Engineer: The target is a DUF3617 family protein from Pseudomonadota, and the binder is a 65-residue minibinder. All structures and binding effects discussed here are computed estimates, and only experiments could confirm them.

Target sequence: MLRNRSGLVAVTLFLLSSPAGADDLDVLQGKFAFNWHANPGRQKCVKVAGPLLTSFKSTGYRCDLTAQSNTSSGASARTCTEVKGQNPKEYLVFDTLRACERERKTQESNGEG

Starting binder, the first parent sequence: LSRYIEKFEYADGIASYEIKAKKGGIFVEVTVSERAEVDSAEALERVRERLKERARERALELLAQ

In silico complex, binder last:
């Protein structure tokens, strides 16, 4: 198929995004996150469990499990983004506490600019 | 760019590069895309680098306003 058109075929992704996607978020259990839209120096990385994981599974958040983002420190992270709100939170989720704190401190040291 | 995240995706012949950045209380989100038929990892890397450069340039322009 040799077409030069903006026709992203989302069929496969659509099928993977069925309502069972909340159980797919269990892969985030035990990982570490911080809200990079807030001041990195006024928070710490927290474990993704309990109320936070429940929030990510709710309709108030959307998490991207299909792609990872590269961050300022070079570590990769997944994102969970608040859907609504005046200042929607966006959590960077890392496999380890060390990676999460490294990015948080990198953003803190780069400052408010 | 001082506080940022970036993401490259290639699917169904479309390459996209996204940058989200914050500076001085300003938040910008830039996505650049192009249709690219690539037949090698080297060709895909060239597309990625081209889109990355364009996305970074755009993000810096928006942050300078």
């Amino acid at each position: 198929m040799l077409r030069n058109r903006s026709g992203l075929v989302a069929v496969t992704l659509f099928l993977l995004s069925s309502p069972a996607g909340a159980d797919d978020l269990d892969v985030l259990q035990g990982k570490f996150a911080f809200n990079w839209h807030a001041n990195p120096g006024r928070q710490k990385c927290v474990k993704v469990a309990g109320p936070l994981l429940t929030s990510f599974k709710s309709t108030g958040y959307r998490c991207d499990l299909t792609a990872q983002s590269n961050t300022s420190s070079g570590a990769s992270a997944r994102t969970c983004t608040e859907v609504k709100g005046q200042n929607p939170k966006e959590y960077l989720v890392f496999d380890t506490l060390r990676a999460c704190e490294r990015e948080r401190k990198t953003q803190e040291s780069n400052g408010e600019g | 760019l001082s506080r940022y995240i970036e993401k490259f995706e290639y699917a169904d012949g479309i390459a996209s590069y996204e940058i989200k950045a914050k500076k001085g209380g300003i938040f910008v989100e830039v996505t650049v895309s192009e249709r690219a038929e690539v037949d090698s990892a080297e060709a895909l890397e060239r597309v990625r680098e081209r889109l990355k450069e364009r996305a970074r340039e755009r993000a810096l322009e928006l942050l300078a306003q």

Engineer: Characterise the predicted binding outcome of Ile5Gln with Glu9Asp.

Analyst: Strongly impaired binding is predicted, so the parent sequence stays as it is. Both positions lie on the binder's first strand. In the parent, Ile5 packs against the target's Trp36, Ser69, Thr71 and Leu92, while Glu9 rests on the target's Ala67 with its negative charge uncomfortably near Asp64. With both mutations, the model no longer settles on a trustworthy arrangement, so there are no new contacts to read. A likely contributor is the polar Gln5, which suits a partly greasy patch less well than Ile. Asp9 keeps the unfavorable negative charge, but the pair cannot be separated.

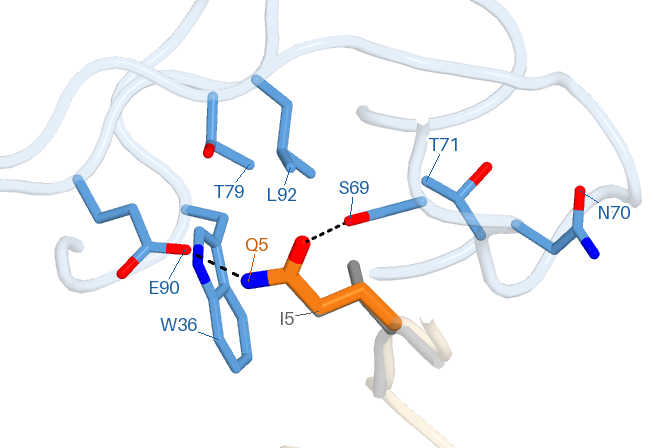
Close-up of Ile5Gln, with the old side chain in gray, the new one in orange and target residues including Trp36, Ser69, Thr71 and Leu92 in blue. These views use one predicted model apiece and draw its polar contacts as dashes; the discussion ignores those that don't recur across predictions.

Engineer: Does Ser2Ile compromise recognition of the target?

Analyst: Yes, recognition is predicted to be compromised, and the parent sequence is unchanged. Residue 2 sits in the loop leading into the first strand. Ser2 packs on the target's Asn110 and also reaches it with a hydrogen bond from its own backbone. Ile2 only grazes Asn110, and the whole pose moves. The loss of that hydrogen bond probably matters, since the larger nonpolar side chain finds no compensating contact. This is a single mutation, so the predicted drop belongs to it, at least in this parent.

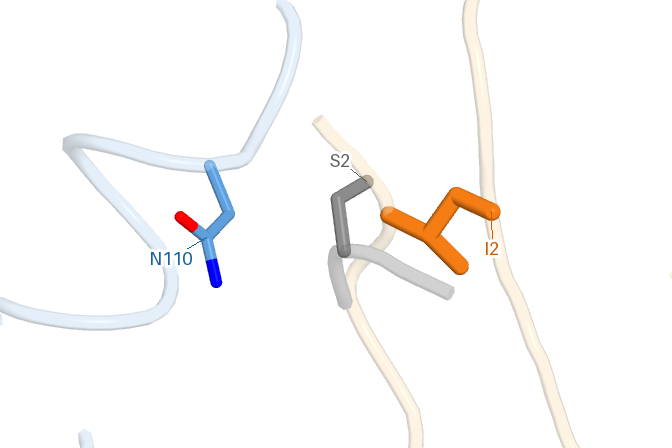
Close-up of Ser2Ile beside the target's Asn110, with the old binder laid onto the new pose.

Engineer: In which direction is Lys7Arg with Ala21Gly predicted to shift affinity for the target?

Analyst: Downward; affinity likely drops, and neither mutation is kept. Lys7, on the first strand, forms a salt bridge with the target's Asp64 and packs on Ala67. Arg7 does both as well, as expected from a side chain that keeps the positive charge. Residue 21, on the second strand, touches Trp36 only lightly as either Ala or Gly. The one listed loss is nearby: the binder's Glu9 no longer packs on Ala67. That is a thin explanation, and the contacts do not show which mutation is responsible.

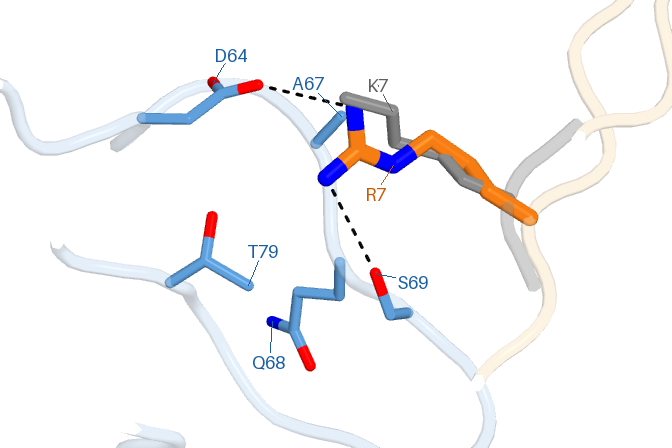
Close-up of Lys7Arg, with target residues including Asp64, Ala67 and Thr79 drawn.

Engineer: Would the Leu1Met and Arg3Glu variant hurt the binder's grip on the target?

Analyst: Yes, weaker binding is predicted, and the parent sequence remains. Residue 1 has no lasting contact with the target as Leu or Met. Arg3, at the start of the first strand, does much more: it hydrogen-bonds to Gln107 and to the backbone of Trp36 and Ala38, and packs on Pro40 and Gln107. Glu3 keeps only the packing on Gln107. Around it, the binder's Lys22 swaps a hydrogen bond to the backbone of His37 for ones to Trp36 and Ala38, while Phe27 loses its packing on Trp36. Glu3 is left without any polar partner on the target, which may be part of the problem.

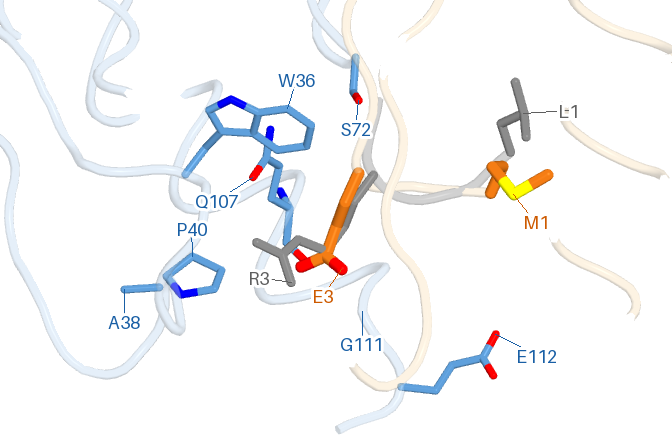
Close-up of Leu1Met and Arg3Glu, with target residues including Trp36, Ala38, Pro40 and Gln107 drawn.

Engineer: Characterise the predicted binding outcome of Ile5Asn with Glu6Gln.

Analyst: Strongly impaired binding is predicted; the parent sequence stands. Ile5 packs on Trp36, Ser69, Thr71 and Leu92 of the target. Its neighbor Glu6 pairs with Asn70 through a hydrogen bond between the two backbones. Once again the mutant has no reliable predicted pose, so its contacts cannot be compared. Asn5, like Gln5 before it, puts a polar group where Ile meets Trp36 and Leu92, a plausible source of trouble. Glu6Gln comes along with it, however, so its share remains unknown.

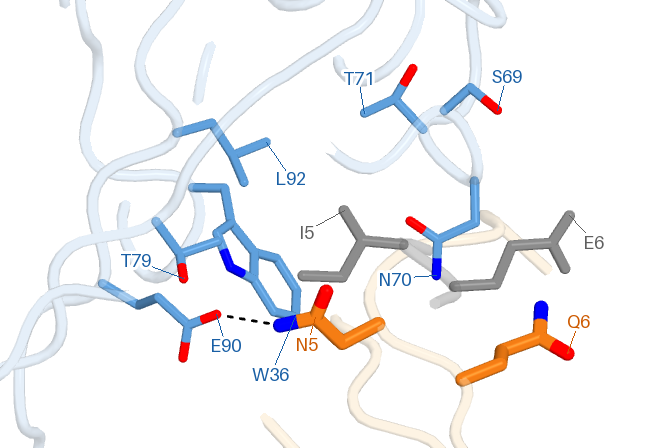
Close-up of Ile5Asn and Glu6Gln, with target residues including Trp36, Asn70, Thr71 and Leu92 drawn.

Engineer: Does Leu1Lys with Arg3Thr compromise recognition of the target?

Analyst: No, recognition is predicted to improve, and both mutations enter the parent sequence. Lys1 now packs on the target's Asn110, where Leu1 had no steady contact. Thr3 gives up Arg3's hydrogen bonds and its packing on Pro40, but packs on Trp36 and Gln107 and hydrogen-bonds to Asn110. The pose shifts too. Lys7 gains packing on Ser69, and Lys22 hydrogen-bonds to the backbone of Trp36 instead of His37; Ser2 and Tyr4 lose their packing on Asn110 and Ser72. Thr3 is small yet still polar, which may let it fit here while keeping a hydrogen bond. The two mutations are untested apart.

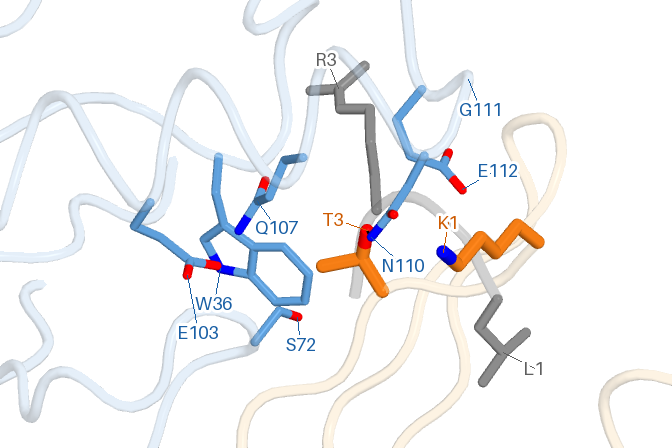
Close-up of Leu1Lys and Arg3Thr, with target residues including Trp36, Gln107 and Asn110 drawn.

Engineer: From this new parent, in which direction is Leu62Gln predicted to shift affinity for the target?

Analyst: Neither direction; affinity is likely unchanged, and Leu62 is kept. This residue lies on the binder's helix, near the end of the chain, and has no steady contact with the target before or after the mutation. A swap from nonpolar to polar at a site that does not touch the target would be expected to have little direct effect on binding.

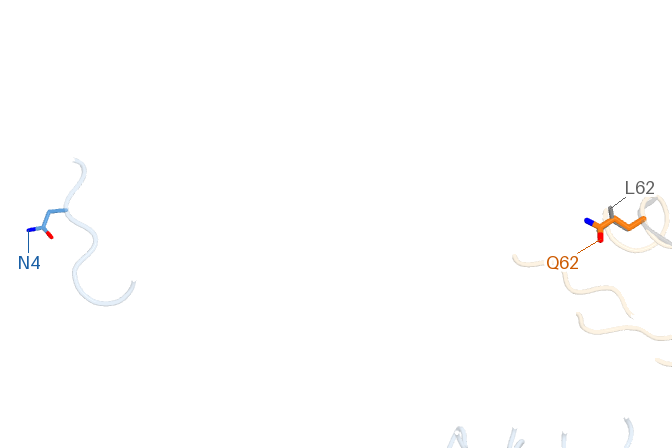
Close-up of Leu62Gln, with the target's Asn4 drawn.

Engineer: Would the Glu9Lys variant hurt the binder's grip on the target?

Analyst: No, it is predicted to improve it, and Lys9 joins the parent sequence. Glu9, toward the far end of the first strand, hydrogen-bonds to the target's Thr66 and packs on Ala67, but its negative charge sits close to that of Asp64. Lys9 retains the contacts with Thr66 and Ala67 and forms a salt bridge with Asp64. Turning a like-charge clash into an attraction is the likely reason, and because this mutation is tested alone, the predicted gain is its own.

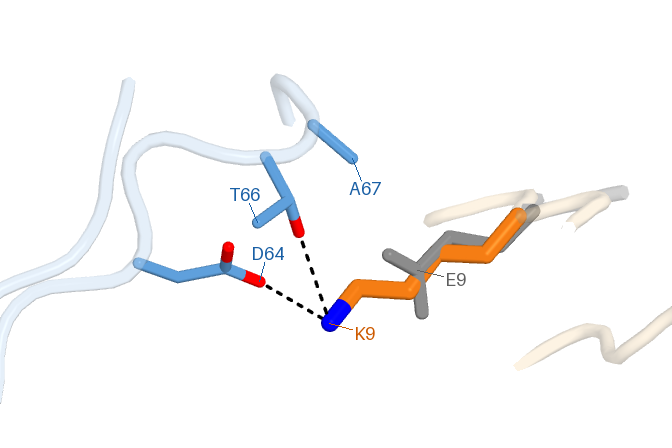
Close-up of Glu9Lys, with the target's Asp64, Thr66 and Ala67 drawn.

Engineer: Ser2Ile comes up again, this time with Lys23Arg in the updated parent. Characterise the predicted outcome.

Analyst: Improved binding is predicted, and both mutations are carried forward. In this parent, Ser2 only brushes Asn110, and Ile2 does the same. Lys23, on the second strand, lightly touches the target's Glu112, as does Arg23, with its positive charge kept. The visible gain is next door, where the backbone of the binder's Gly24 hydrogen-bonds to Glu112. Ile2 may be tolerated now because Ser2 no longer has a firm contact to lose. The data do not say which mutation brings the benefit.

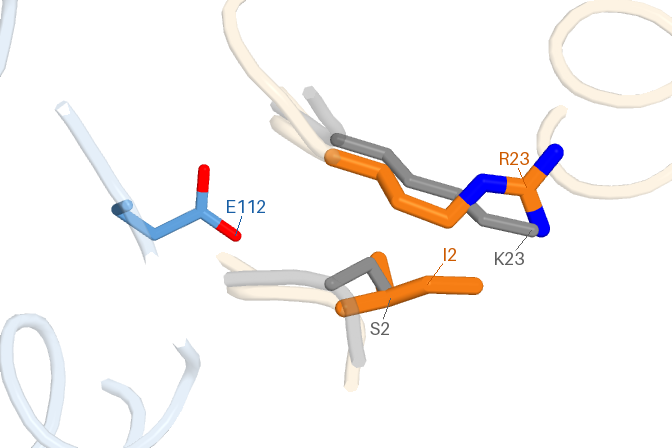
Close-up of Ser2Ile and Lys23Arg, with the target's Glu112 drawn.

Engineer: Does Lys22Leu with Arg23Lys compromise recognition of the target?

Analyst: Yes, recognition is predicted to be compromised, so Lys22 and Arg23 stay. Lys22, on the second strand, packs on the target's Trp36 and Glu112 and hydrogen-bonds to the backbone of Trp36. Leu22 keeps the packing but not the hydrogen bond, because its side chain is nonpolar. That loss probably contributes. Residue 23 grazes Glu112 as either Arg or Lys, so its contacts offer no explanation, though its effect is not isolated.

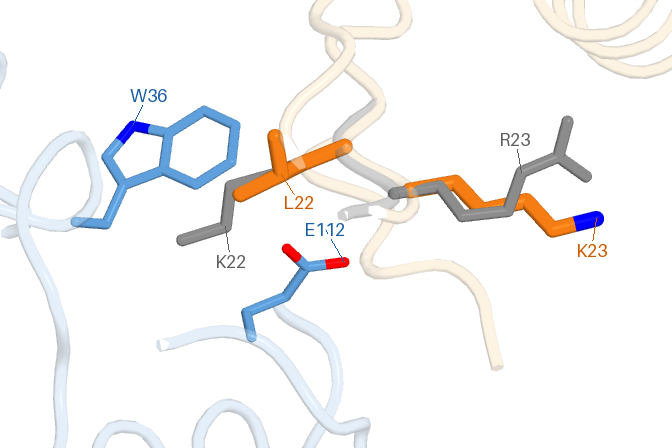
Close-up of Lys22Leu and Arg23Lys near the target's Trp36 and Glu112, with the old binder laid onto the new pose.

Engineer: In which direction is Ile5Phe with Lys7Leu predicted to shift affinity for the target?

Analyst: Sharply downward, and the parent sequence is kept. In this parent, Ile5 packs on Trp36, Thr71 and Leu92. Phe5 covers those and adds Ser69, Ala77 and Thr79, so it has more contacts, not fewer. Lys7 is another matter. It forms a salt bridge with Asp64, packs on Asp64 and Ala67, and hydrogen-bonds to Thr79; Leu7 gives all that up for packing on Thr66 and Ser69. Nearby, Phe8 and Lys22 each gain a hydrogen bond, to Gln68 and Gln107, while Lys9 and Gly24 lose theirs to Thr66 and Glu112. Removing the charge that faces Asp64 is a likely contributor, but the larger Phe5 cannot be cleared.

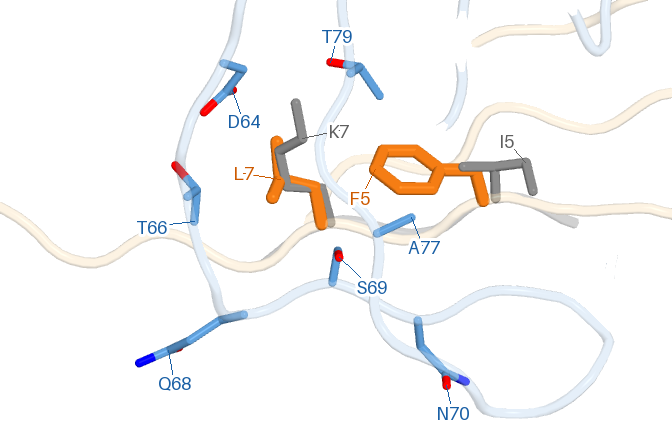
Close-up of Ile5Phe and Lys7Leu, with target residues including Asp64, Thr66, Ser69 and Thr79 drawn.

Engineer: Would the Lys7Thr and Lys20His variant hurt the binder's grip on the target?

Analyst: Yes, much weaker binding is predicted, and both lysines remain. Thr7 hydrogen-bonds to the target's Ser69 but loses Lys7's contacts with Asp64, Ala67 and Thr79. Lys20, on the second strand, packs on Trp36 and Glu90 and forms a salt bridge with Glu90. His20 still packs on Trp36, but its link to Glu90 is gone. Two salt bridges to acidic target residues disappear together, which plausibly explains much of the drop without showing how it divides between the two positions.

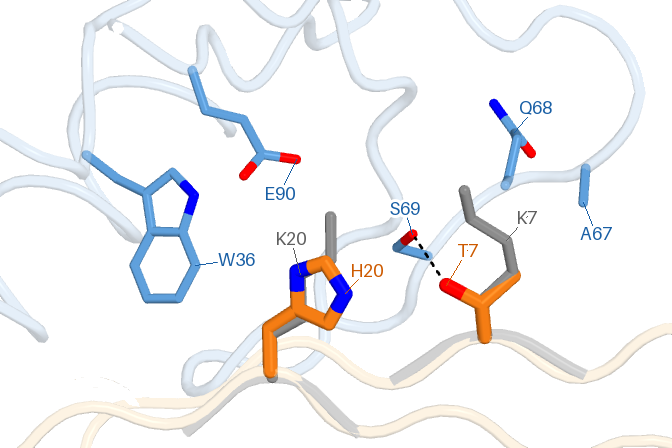
Close-up of Lys7Thr and Lys20His, with target residues including Trp36, Ser69 and Glu90 drawn and the old binder laid onto the new pose.

Engineer: Characterise the predicted binding outcome of Lys1Thr with Phe8Leu.

Analyst: Impaired binding is predicted, and neither mutation is adopted. Thr1 still packs on the target's Asn110, as Lys1 does. Residue 8, on the first strand, makes only slight contact with Ala67 as either Phe or Leu. The change appears beside it: Lys9 loses its hydrogen bond to Thr66. That may play a part, but the contacts give no firm explanation and do not separate the two mutations.

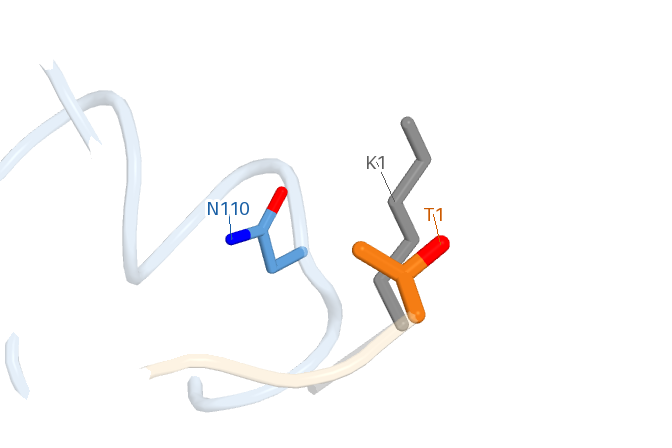
Close-up of Lys1Thr, with the target's Asn110 drawn.

Engineer: Does Lys20Pro compromise recognition of the target?

Analyst: Yes, recognition is predicted to be severely compromised, and Lys20 stays. Pro20 still packs on Trp36 but loses both the salt bridge and the packing with Glu90. The disturbance spreads: the binder's Lys7 turns from Asp64 to Glu90 and leaves Ala67, and Thr3 loses its hydrogen bond to Asn110. Pro cannot carry Lys20's positive charge, and that probably accounts for part of the damage. With a single mutation, the whole predicted effect belongs to this position.

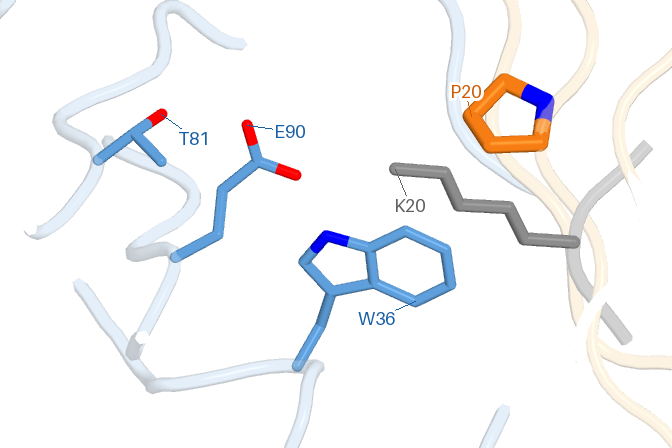
Close-up of Lys20Pro, with the target's Trp36, Thr81 and Glu90 drawn.

Engineer: In which direction is Lys20Ala with Lys22Arg predicted to shift affinity for the target?

Analyst: Downward; affinity likely drops, and the parent sequence holds. Ala20 packs on Trp36 but has nothing to offer Glu90. Arg22 keeps the hydrogen bond to the backbone of Trp36 and adds one to that of Ala38, yet no longer packs on Glu112. The pose shifts, and Gly24 loses its backbone hydrogen bond to Glu112. Losing the charge opposite Glu90 is again a reasonable suspect, though Arg22 may contribute as well.

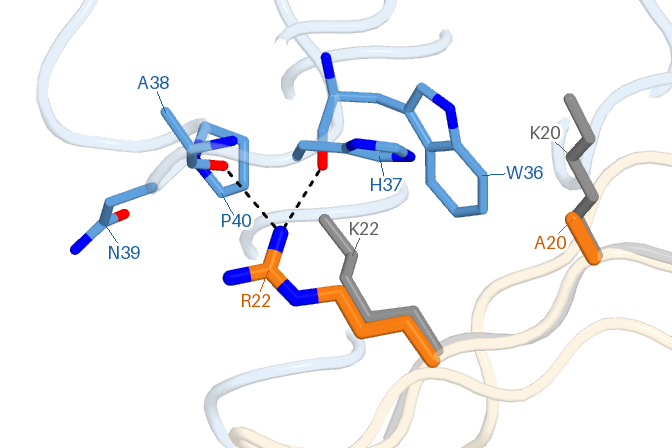
Close-up of Lys20Ala and Lys22Arg, with target residues including Trp36, Ala38 and Pro40 drawn and the old binder laid onto the new pose.

Engineer: Would the Glu6Gln and Lys7Arg variant hurt the binder's grip on the target?

Analyst: Yes, much weaker binding is predicted, so Glu6 and Lys7 are retained. Gln6 preserves the backbone pairing with the target's Asn70. Arg7 keeps the salt bridge with Asp64 and the packing on Ala67, and adds packing on Gln68, but it loses Lys7's hydrogen bond to Thr79 and its packing on Asp64. Those losses seem modest beside such a large predicted drop. The contacts do not fully explain it, and the two mutations are not separated.

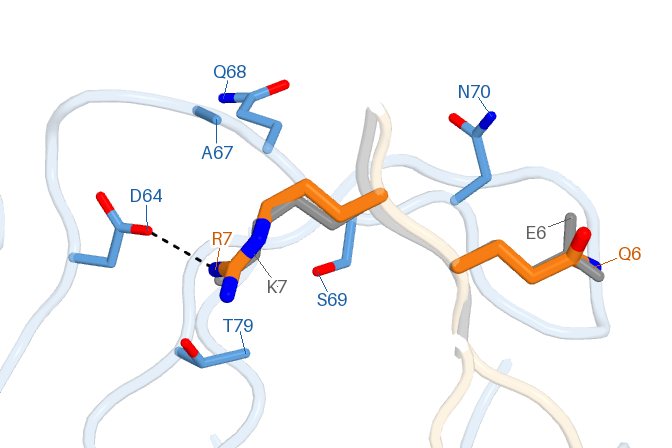
Close-up of Glu6Gln and Lys7Arg, with target residues including Asp64, Gln68, Asn70 and Thr79 drawn.

Engineer: Characterise the predicted binding outcome of Glu6Lys with Phe27Leu.

Analyst: Essentially unchanged binding is predicted, and the parent sequence is left alone. Lys6 keeps the backbone pairing with Asn70, which does not rely on the side chain. Phe27, on the third strand, packs on the target's Trp36 and His37, and Leu27 does too. Lys22 picks up a hydrogen bond to the backbone of Ala38. Since the main contacts survive, a neutral result is reasonable, although opposing effects could also cancel out.

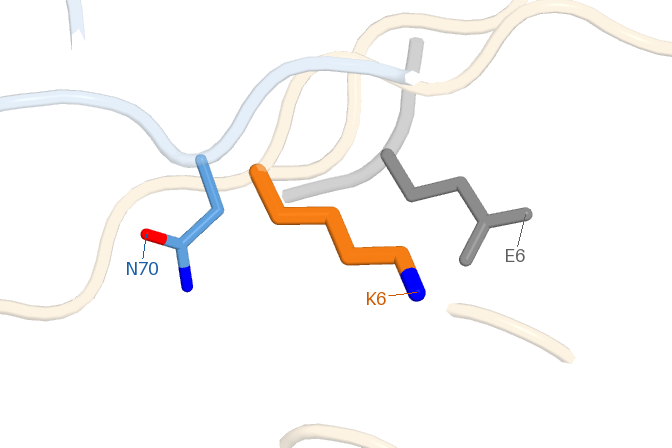
Close-up of Glu6Lys, with the target's Asn70 drawn.

Engineer: Does Tyr4Glu with Arg23Lys compromise recognition of the target?

Analyst: Yes, recognition is predicted to be compromised, and Tyr4 and Arg23 stay. Residue 4, on the first strand, meets the target's Ser72 through its backbone. Glu4 keeps that hydrogen bond and adds another between the two backbones. Ile5 also gains packing on Ser69. On the other side of the ledger, Lys23 loses even the light touch that Arg23 has on Glu112. On paper the contacts look no poorer overall, so the predicted loss is largely unexplained.

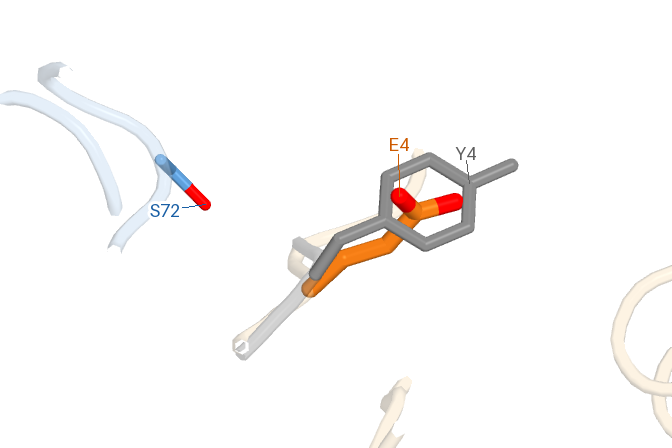
Close-up of Tyr4Glu, with the target's Ser72 drawn.

Engineer: In which direction is Glu6Tyr with Lys22His predicted to shift affinity for the target?

Analyst: Sharply downward, and neither mutation is kept. Tyr6 retains the backbone pairing with Asn70 and packs on it as well. His22 packs on Trp36 but loses Lys22's hydrogen bond to that residue's backbone and its packing on Glu112. Elsewhere, Thr3 and Gly24 lose their hydrogen bonds to Asn110 and Glu112, while Ile5 gains packing on Ser69. The shorter His22 may reach less of this surface, but the bulky Tyr6 could also be to blame.

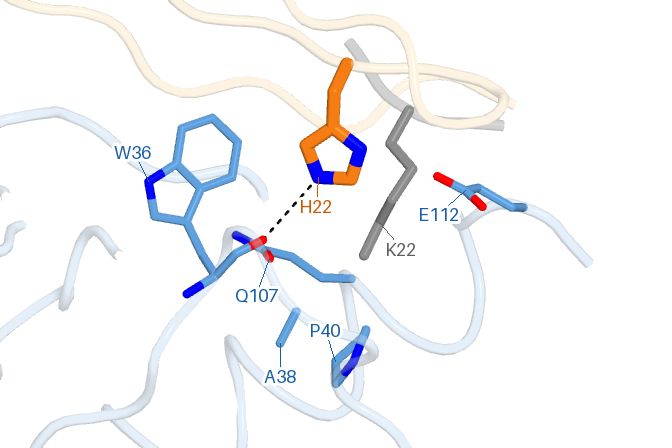
Close-up of Lys22His, with target residues including Trp36, Gln107 and Glu112 drawn.

Engineer: Which sequence is the best overall, and how does it differ from the starting one?

Analyst: It is the parent sequence that has stood since Ser2Ile and Lys23Arg were added. It carries Leu1Lys, Ser2Ile, Arg3Thr, Glu9Lys and Lys23Arg, and is predicted to bind far better than the starting binder.

Best design: KITYIEKFKYADGIASYEIKAKRGGIFVEVTVSERAEVDSAEALERVRERLKERARERALELLAQ

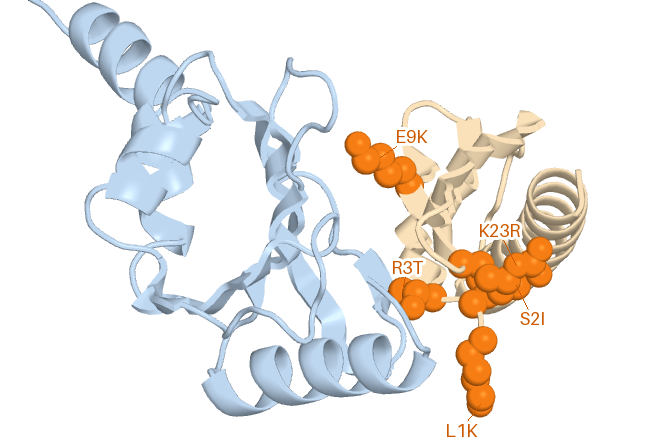
The whole complex of the best design, with the target in pale blue, the binder in pale orange and the side chains that differ from the start as orange spheres.

Engineer: What does this target want from a binder?

Analyst: The predictions favor a first strand that pairs along the target's edge, with a second strand supplying positive charge. At position 5, they favor a mid-sized nonpolar side chain such as Ile, facing Trp36, Thr71 and Leu92. Gln, Asn and Phe all appear in much weaker candidates, though always with a partner mutation.

The clearest theme is positive charge opposite acidic residues. Lys9 facing Asp64 is the best-supported case, since Glu9Lys was tested alone. Lys20 facing Glu90 is next: Pro fails badly by itself, and His and Ala do poorly in pairs. Lys7 also faces Asp64, and Leu, Thr and even Arg there all come with predicted losses, so charge alone may not be enough; each of those had a partner too. Lys22 seems to need both its hydrogen bond to the backbone of Trp36 and its reach to Glu112, as Leu, His and Arg each accompany a decline.

At position 3, a small polar Thr beside Trp36, Gln107 and Asn110 is favored over Glu, with Lys1 next to it on Asn110. Ile2 depends on context: it is predicted to hurt in the starting binder, yet it belongs to a helpful pair later. Position 6 contributes mainly through its backbone, so Lys is tolerated, but that does not make every side chain safe there.

What to avoid, then, is negative charge near Asp64, polar side chains at position 5, proline at position 20, and trading away the lysines that meet acidic residues. Contact counts deserve caution as well, since Phe5 and Glu4 both gain contacts in candidates predicted to bind worse.